# A nanobody against a Rhizobium GntR family regulator

The surface this nanobody covers combines a helix bearing leucine and arginine side chains with a loop containing proline, valine and lysine. It belongs to a DNA-binding GntR family transcriptional regulator from Rhizobium, possibly a single domain. Every structure and binding effect described here is calculated, and none is measured.

Target: MRTHLEVVHALSDLLRRLRLRPPSQIRFRTIANTPTTVKFSRHELLNALYALEYEGVIALHNDHSFSVLKPSSAI

Starting nanobody: QVQLQESGGGLVQPGGSLRLSCIASGRTFSISFMGWFRQVPGKERTFVSGIEWSDGSTYYVNSVKGRFTISRDRAKNTVYLQMNSLKPEDTAVYYCAASLEPDIIFYWGQGTQVTVSS

Folding the sequences together gives this model.
Amino acid sequence: MRTHLEVVHALSDLLRRLRLRPPSQIRFRTIANTPTTVKFSRHELLNALYALEYEGVIALHNDHSFSVLKPSSAI
Amino acid sequence: QVQLQESGGGLVQPGGSLRLSCIASGRTFSISFMGWFRQVPGKERTFVSGIEWSDGSTYYVNSVKGRFTISRDRAKNTVYLQMNSLKPEDTAVYYCAASLEPDIIFYWGQGTQVTVSS
Repeated sequence: MRTHLEVVHALSDLLRRLRLRPPSQIRFRTIANTPTTVKFSRHELLNALYALEYEGVIALHNDHSFSVLKPSSAI
Repeated sequence: QVQLQESGGGLVQPGGSLRLSCIASGRTFSISFMGWFRQVPGKERTFVSGIEWSDGSTYYVNSVKGRFTISRDRAKNTVYLQMNSLKPEDTAVYYCAASLEPDIIFYWGQGTQVTVSS
């Protein structure tokens, strides 16, 4: 069973490794369907995304996408 | 790089069964995860099932739990998807996917059509 922090760390690591330039918009399905993330439930992944938004790393949008707000070096 | 070859698709009636196979060739030593996605025309490819290569841990999307079973044969670099109790909504192109350490992306096969229709 995965903890919330494990999911947040996995998602943060994925975003860092993608080396996106802020602001970069990503669809939820794109980030959900990687070798790192396919094993997480939708609930687990959404909770981790909310945590990253609270920390200012991303901004969630109402079209099932989000923007990355920090460069990979700051994640 | 790895090449993936799917087989086992076809036309079947509701309630029927199919077994998909995917054999990997090339740089197979680095395989860490294999699985299946499916795609209906006009929609994005979605995860169906996967298996961790080293320890055999399995994963399923909720809509297929209890009906589909994923398995692997490490000696043959092959993953299987046993699909039972098939429904019309299972109709899709099924794609084999594999990850190689340390990659963060999947490598894909060509896809195999599964059609569930009376």

Numbering runs sequentially along each chain. In the binder's CDR3, I104 packs against target L14, R17 and L18, and F106 against T34, P35 and V38. Binder S99 rests on P35, I105 grazes it, and P102 makes a backbone hydrogen bond to R17. In CDR2, Y59 and E52 meet target K39.

Substitutions are always in the binder, and each step is compared with the incumbent, the best design so far.

## Step 1: I104M+F106M

What happens with methionine at both CDR3 positions? Predicted affinity decreases sharply, and no reliable pose emerges. Methionine is hydrophobic but flexible, and may fit less firmly than branched I104 on the target helix or aromatic F106 on the loop.

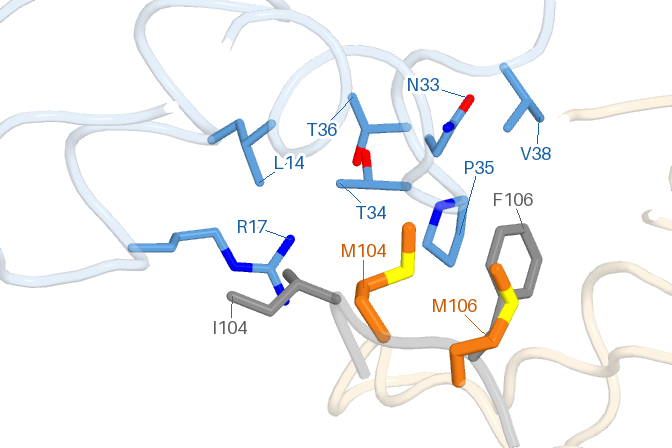
I104M+F106M overlaid on the earlier pose near L14, R17, T34, P35 and V38, with old side chains gray, new ones orange and target residues blue. Only one of the repeated predictions is pictured each time, with dashes for its possible hydrogen bonds; the text goes by what most predictions agree on, which may be fewer bonds.

## Step 2: S99W+I104Y

How do two large aromatics fare in CDR3? The modelled interaction gets much weaker, leaving the binder's placement uncertain. Tryptophan may crowd target P35, where serine sat, or tyrosine may overfill the isoleucine's site on the helix.

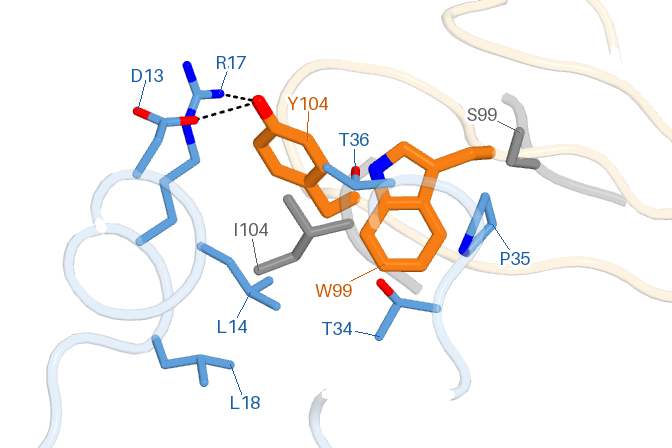
S99W+I104Y near target L14, R17, L18 and P35.

## Step 3: I105P+F106Y

What about a proline followed by a tyrosine? There is a large decrease in predicted affinity, with no trustworthy pose. I105 has little contact to lose, but proline constrains the backbone, and tyrosine adds a hydroxyl to the ring lying on target T34, P35 and V38. Either could be responsible.

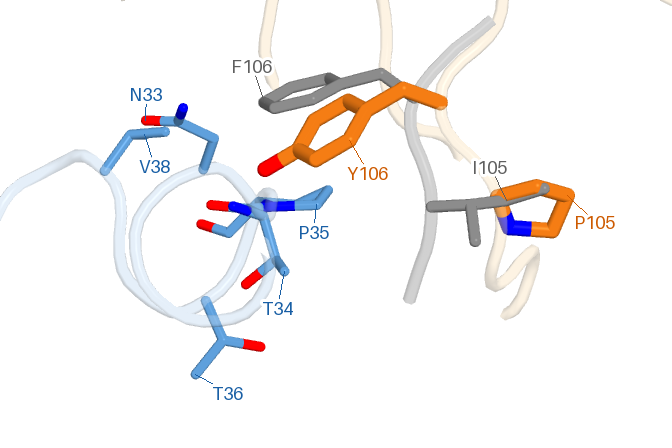
I105P+F106Y superimposed on the earlier pose near target T34, P35 and V38.

## Step 4: S99L+I104S

Suppose leucine enters at 99 and serine at 104? The modelled interaction becomes far weaker, and the pose is unresolved. Serine probably cannot cover target L14 and L18 as isoleucine does, while leucine adds bulk beside P35.

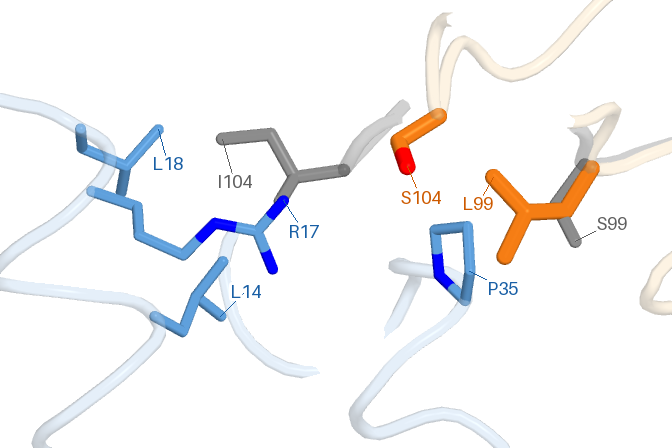
S99L+I104S placed on the earlier pose near target L14, R17, L18 and P35.

## Step 5: I104L+F106Y

What do two conservative substitutions do? Predicted affinity decreases, without a dependable pose. Moving a methyl branch on the target helix and adding a hydroxyl near V38 are small changes, suggesting that at least one site is sensitive to detail.

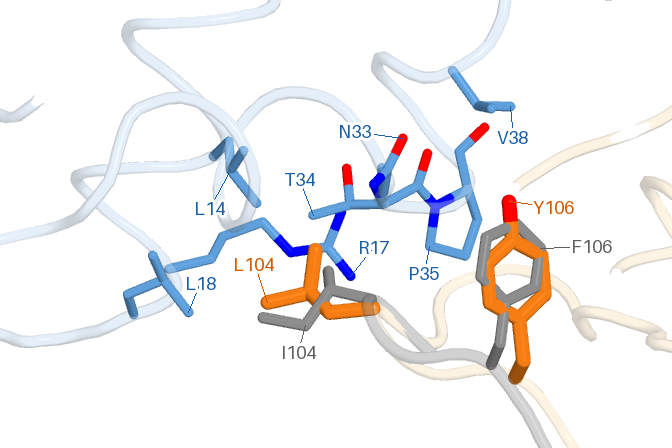
I104L+F106Y near target L14, R17, L18, P35 and V38.

## Step 6: P102G+I104L

And if that leucine comes with glycine at 102? Predicted affinity is essentially unchanged, so the starting design remains the incumbent. G102 keeps the hydrogen bond to target R17, which needs only backbone. L104 packs on R17 but loses L14 and L18. Leucine's tolerance here casts suspicion on Y106 in step 5, though glycine could be compensating.

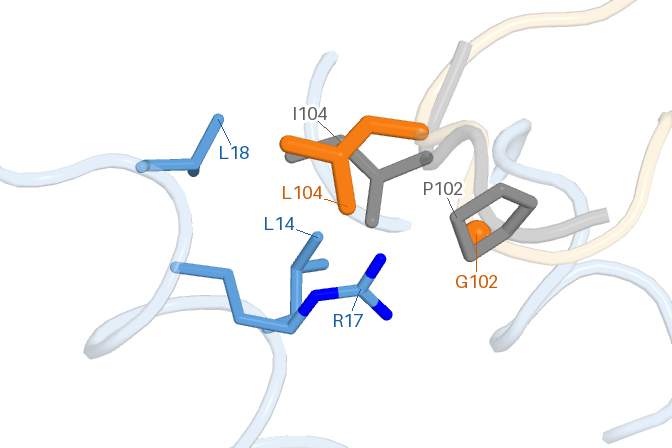
P102G+I104L beside target L14, R17 and L18.

## Step 7: S99Q+F106M

How does glutamine at 99 combine with methionine at 106? The modelled interaction gets considerably weaker, and no pose is credible. Glutamine needs more room beside target P35 than serine, and methionine lacks the flat face that F106 lays on the loop.

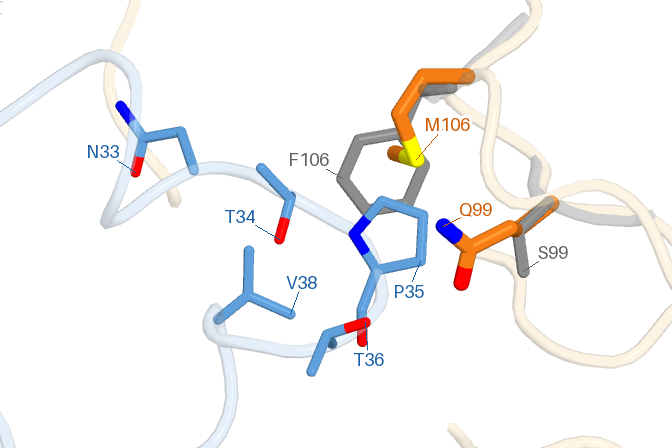
S99Q+F106M overlaid on the earlier pose near target T34, P35 and V38.

## Step 8: S99D+I105P

What follows from an aspartate and a proline in CDR3? Predicted affinity decreases, and the binding position is uncertain. Both replace residues next to target P35, which offers no charge to pair with aspartate. Proline may also distort the binder's loop.

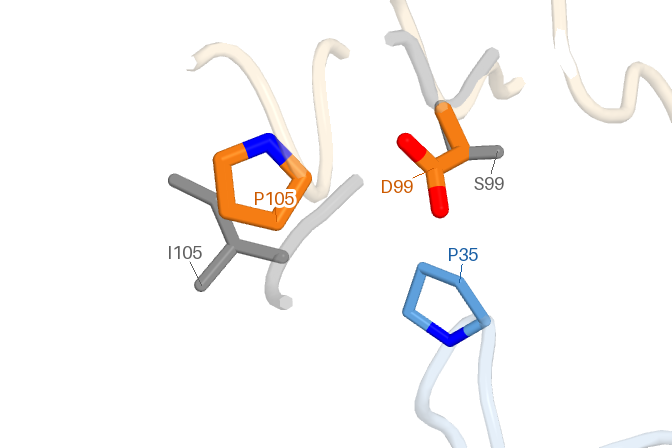
S99D+I105P superimposed on the earlier pose beside target P35.

## Step 9: S99G+P102N

What if 99 loses its side chain and 102 becomes asparagine? The modelled interaction gets stronger, and this pair becomes the incumbent. Contacts do not explain it: G99 only brushes target P35, and N102 only brushes R17, without the hydrogen bond. Greater backbone freedom may let CDR3 settle better.

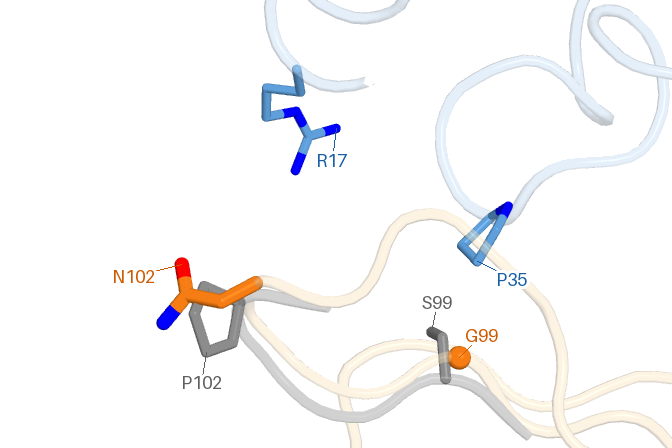
S99G+P102N near target R17 and P35.

## Step 10: N102G+I104L

How do glycine at 102 and leucine at 104 behave alongside G99? Predicted affinity increases, and both are carried forward. G102 still just grazes target R17, while L104 keeps R17 and L18 but loses L14, so contacts offer no clear reason. This design differs from the neutral step 6 variant only by G99, which points to a benefit from that glycine.

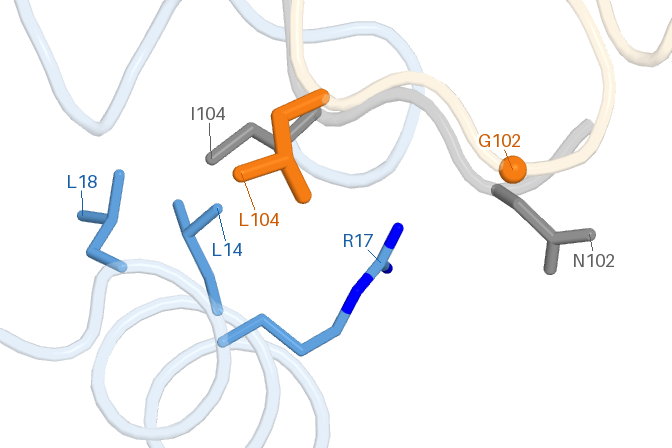
N102G+I104L beside target L14, R17 and L18.

## Step 11: Y59T+G102F

What comes of removing a ring in CDR2 and adding one in CDR3? The modelled interaction gets far weaker, with no convincing pose. Threonine probably cannot replace the packing of Y59 on target K39, and phenylalanine may crowd R17 or restrict the loop.

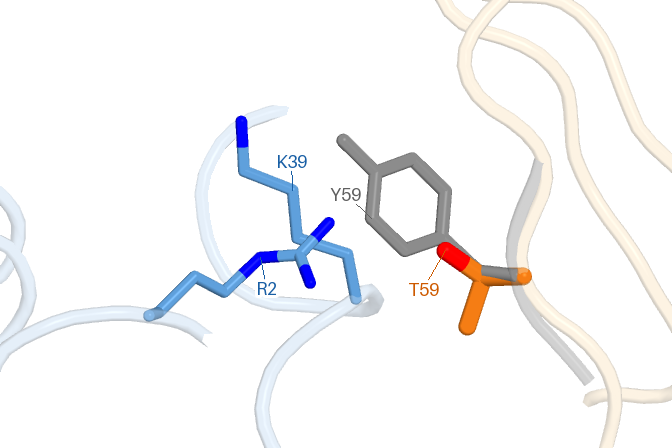
Y59T near target R2 and K39.

## Step 12: Y59I+F106L

What if two aromatics become aliphatic? Predicted affinity decreases steeply, and the pose is in doubt. Y59 lies against target K39, and F106 now spans N33, T34, P35 and V38. Branched chains stay hydrophobic but may cover these surfaces less well.

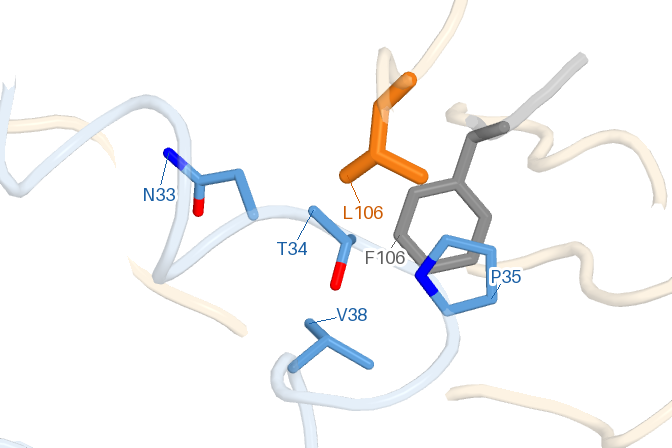
F106L near target N33, T34, P35 and V38.

## Step 13: L104I+I105W

How does isoleucine at 104 fare with tryptophan next door? The modelled interaction gets stronger, giving a new incumbent. I104 packs on target R17 and L18, as leucine did. Where I105 merely skimmed P35, W105 reaches L18, T30 and T34. That broad ring bridging helix and loop is the likelier cause, although the substitutions are not tested separately.

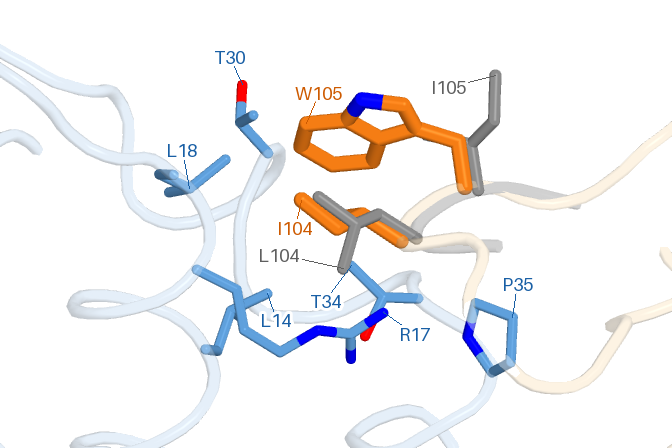
L104I+I105W among target R17, L18, T30, T34 and P35.

## Step 14: Y59F+W105R

What about phenylalanine at 59 with arginine at 105? A large decrease in predicted affinity follows. F59 still packs on target K39, and I104 gains L14, but R105 gives up L18, T30 and T34 for a light touch on P35. Losing the tryptophan's packing probably matters more than losing the tyrosine's hydroxyl.

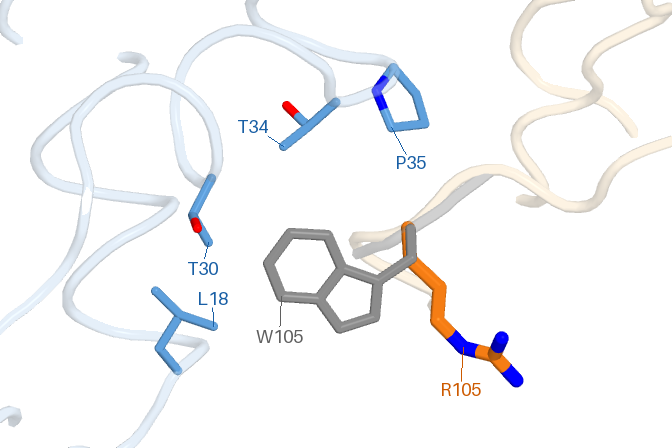
W105R near target L18, T30, T34 and P35.

## Step 15: G99E+G102N

What happens when both glycines gain polar side chains? The modelled interaction becomes much weaker, and no pose can be trusted. In the incumbent, G102 makes a backbone hydrogen bond to target R17 and G99 lies close to P35. Asparagine was accepted in step 9, so glutamate's size and charge are the stronger suspects.

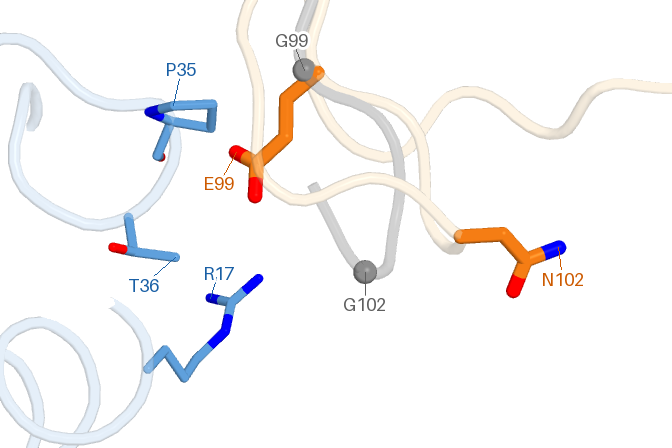
G99E+G102N placed on the earlier pose near target R17 and P35.

## Step 16: Y59V+F106L

How do valine at 59 and leucine at 106 fare with W105 present? Predicted affinity decreases greatly, with no reliable placement. As in step 12, the rings against target K39 and the N33 to V38 stretch disappear together, and the tryptophan apparently cannot compensate.

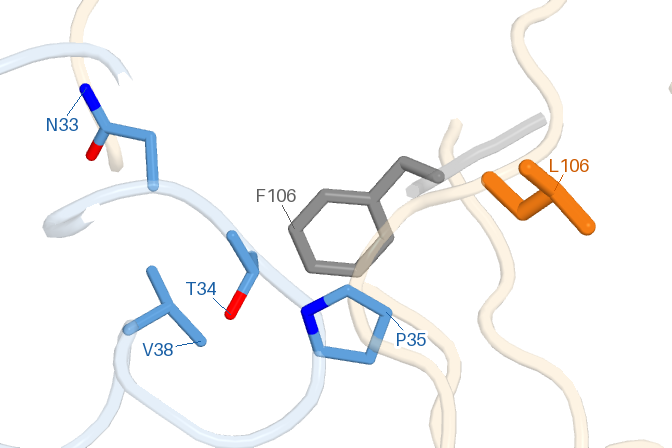
F106L overlaid on the earlier pose near target N33, T34, P35 and V38.

## Step 17: Y59L+I104L

What does leucine do at both 59 and 104? The modelled interaction gets weaker, so the incumbent stays. L59 still packs on target K39, while L104 keeps R17 but loses L18. Since leucine at 104 was tolerated earlier, the cost may come from its fit beside W105 or from the missing ring at 59.

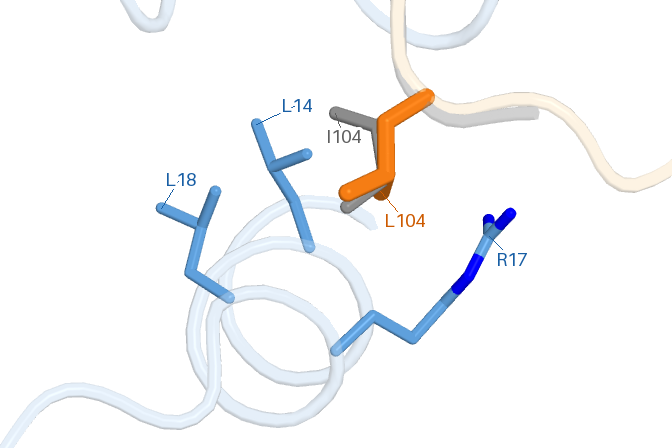
I104L beside target L14, R17 and L18.

## What this target wants

The best design comes from step 13. It carries S99G+P102G+I105W relative to the start, with much higher predicted affinity and a confidently modelled interface.

Final nanobody: QVQLQESGGGLVQPGGSLRLSCIASGRTFSISFMGWFRQVPGKERTFVSGIEWSDGSTYYVNSVKGRFTISRDRAKNTVYLQMNSLKPEDTAVYYCAAGLEGDIWFYWGQGTQVTVSS

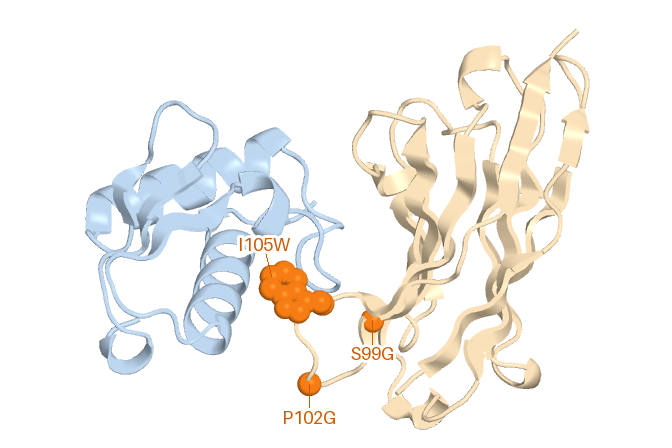
The final complex, with the target pale blue, the binder pale orange and side chains that differ from the start as orange spheres.

The predictions favor a hydrophobic CDR3 run: isoleucine at 104 on target R17 and L18 (leucine sometimes serves), tryptophan at 105 across L18, T30 and T34, and phenylalanine at 106 on N33, T34, P35 and V38. They favor glycine at 99 beside P35, and glycine suits 102, where the backbone bonds to R17.

In CDR2, they favor keeping Y59 against target K39. The unvaried binder residues complete the interface: E52 and E44 form salt bridges with target K39 and R29, F33 and F47 pack on V38, and F37 packs on N33.

The predictions disfavor designs with larger or acidic residues at 99, phenylalanine at 102, methionine, tyrosine or serine at 104, proline or arginine at 105, or any tested replacement at 59 or 106. Because substitutions came in pairs, these cautions apply most firmly to the combinations tried.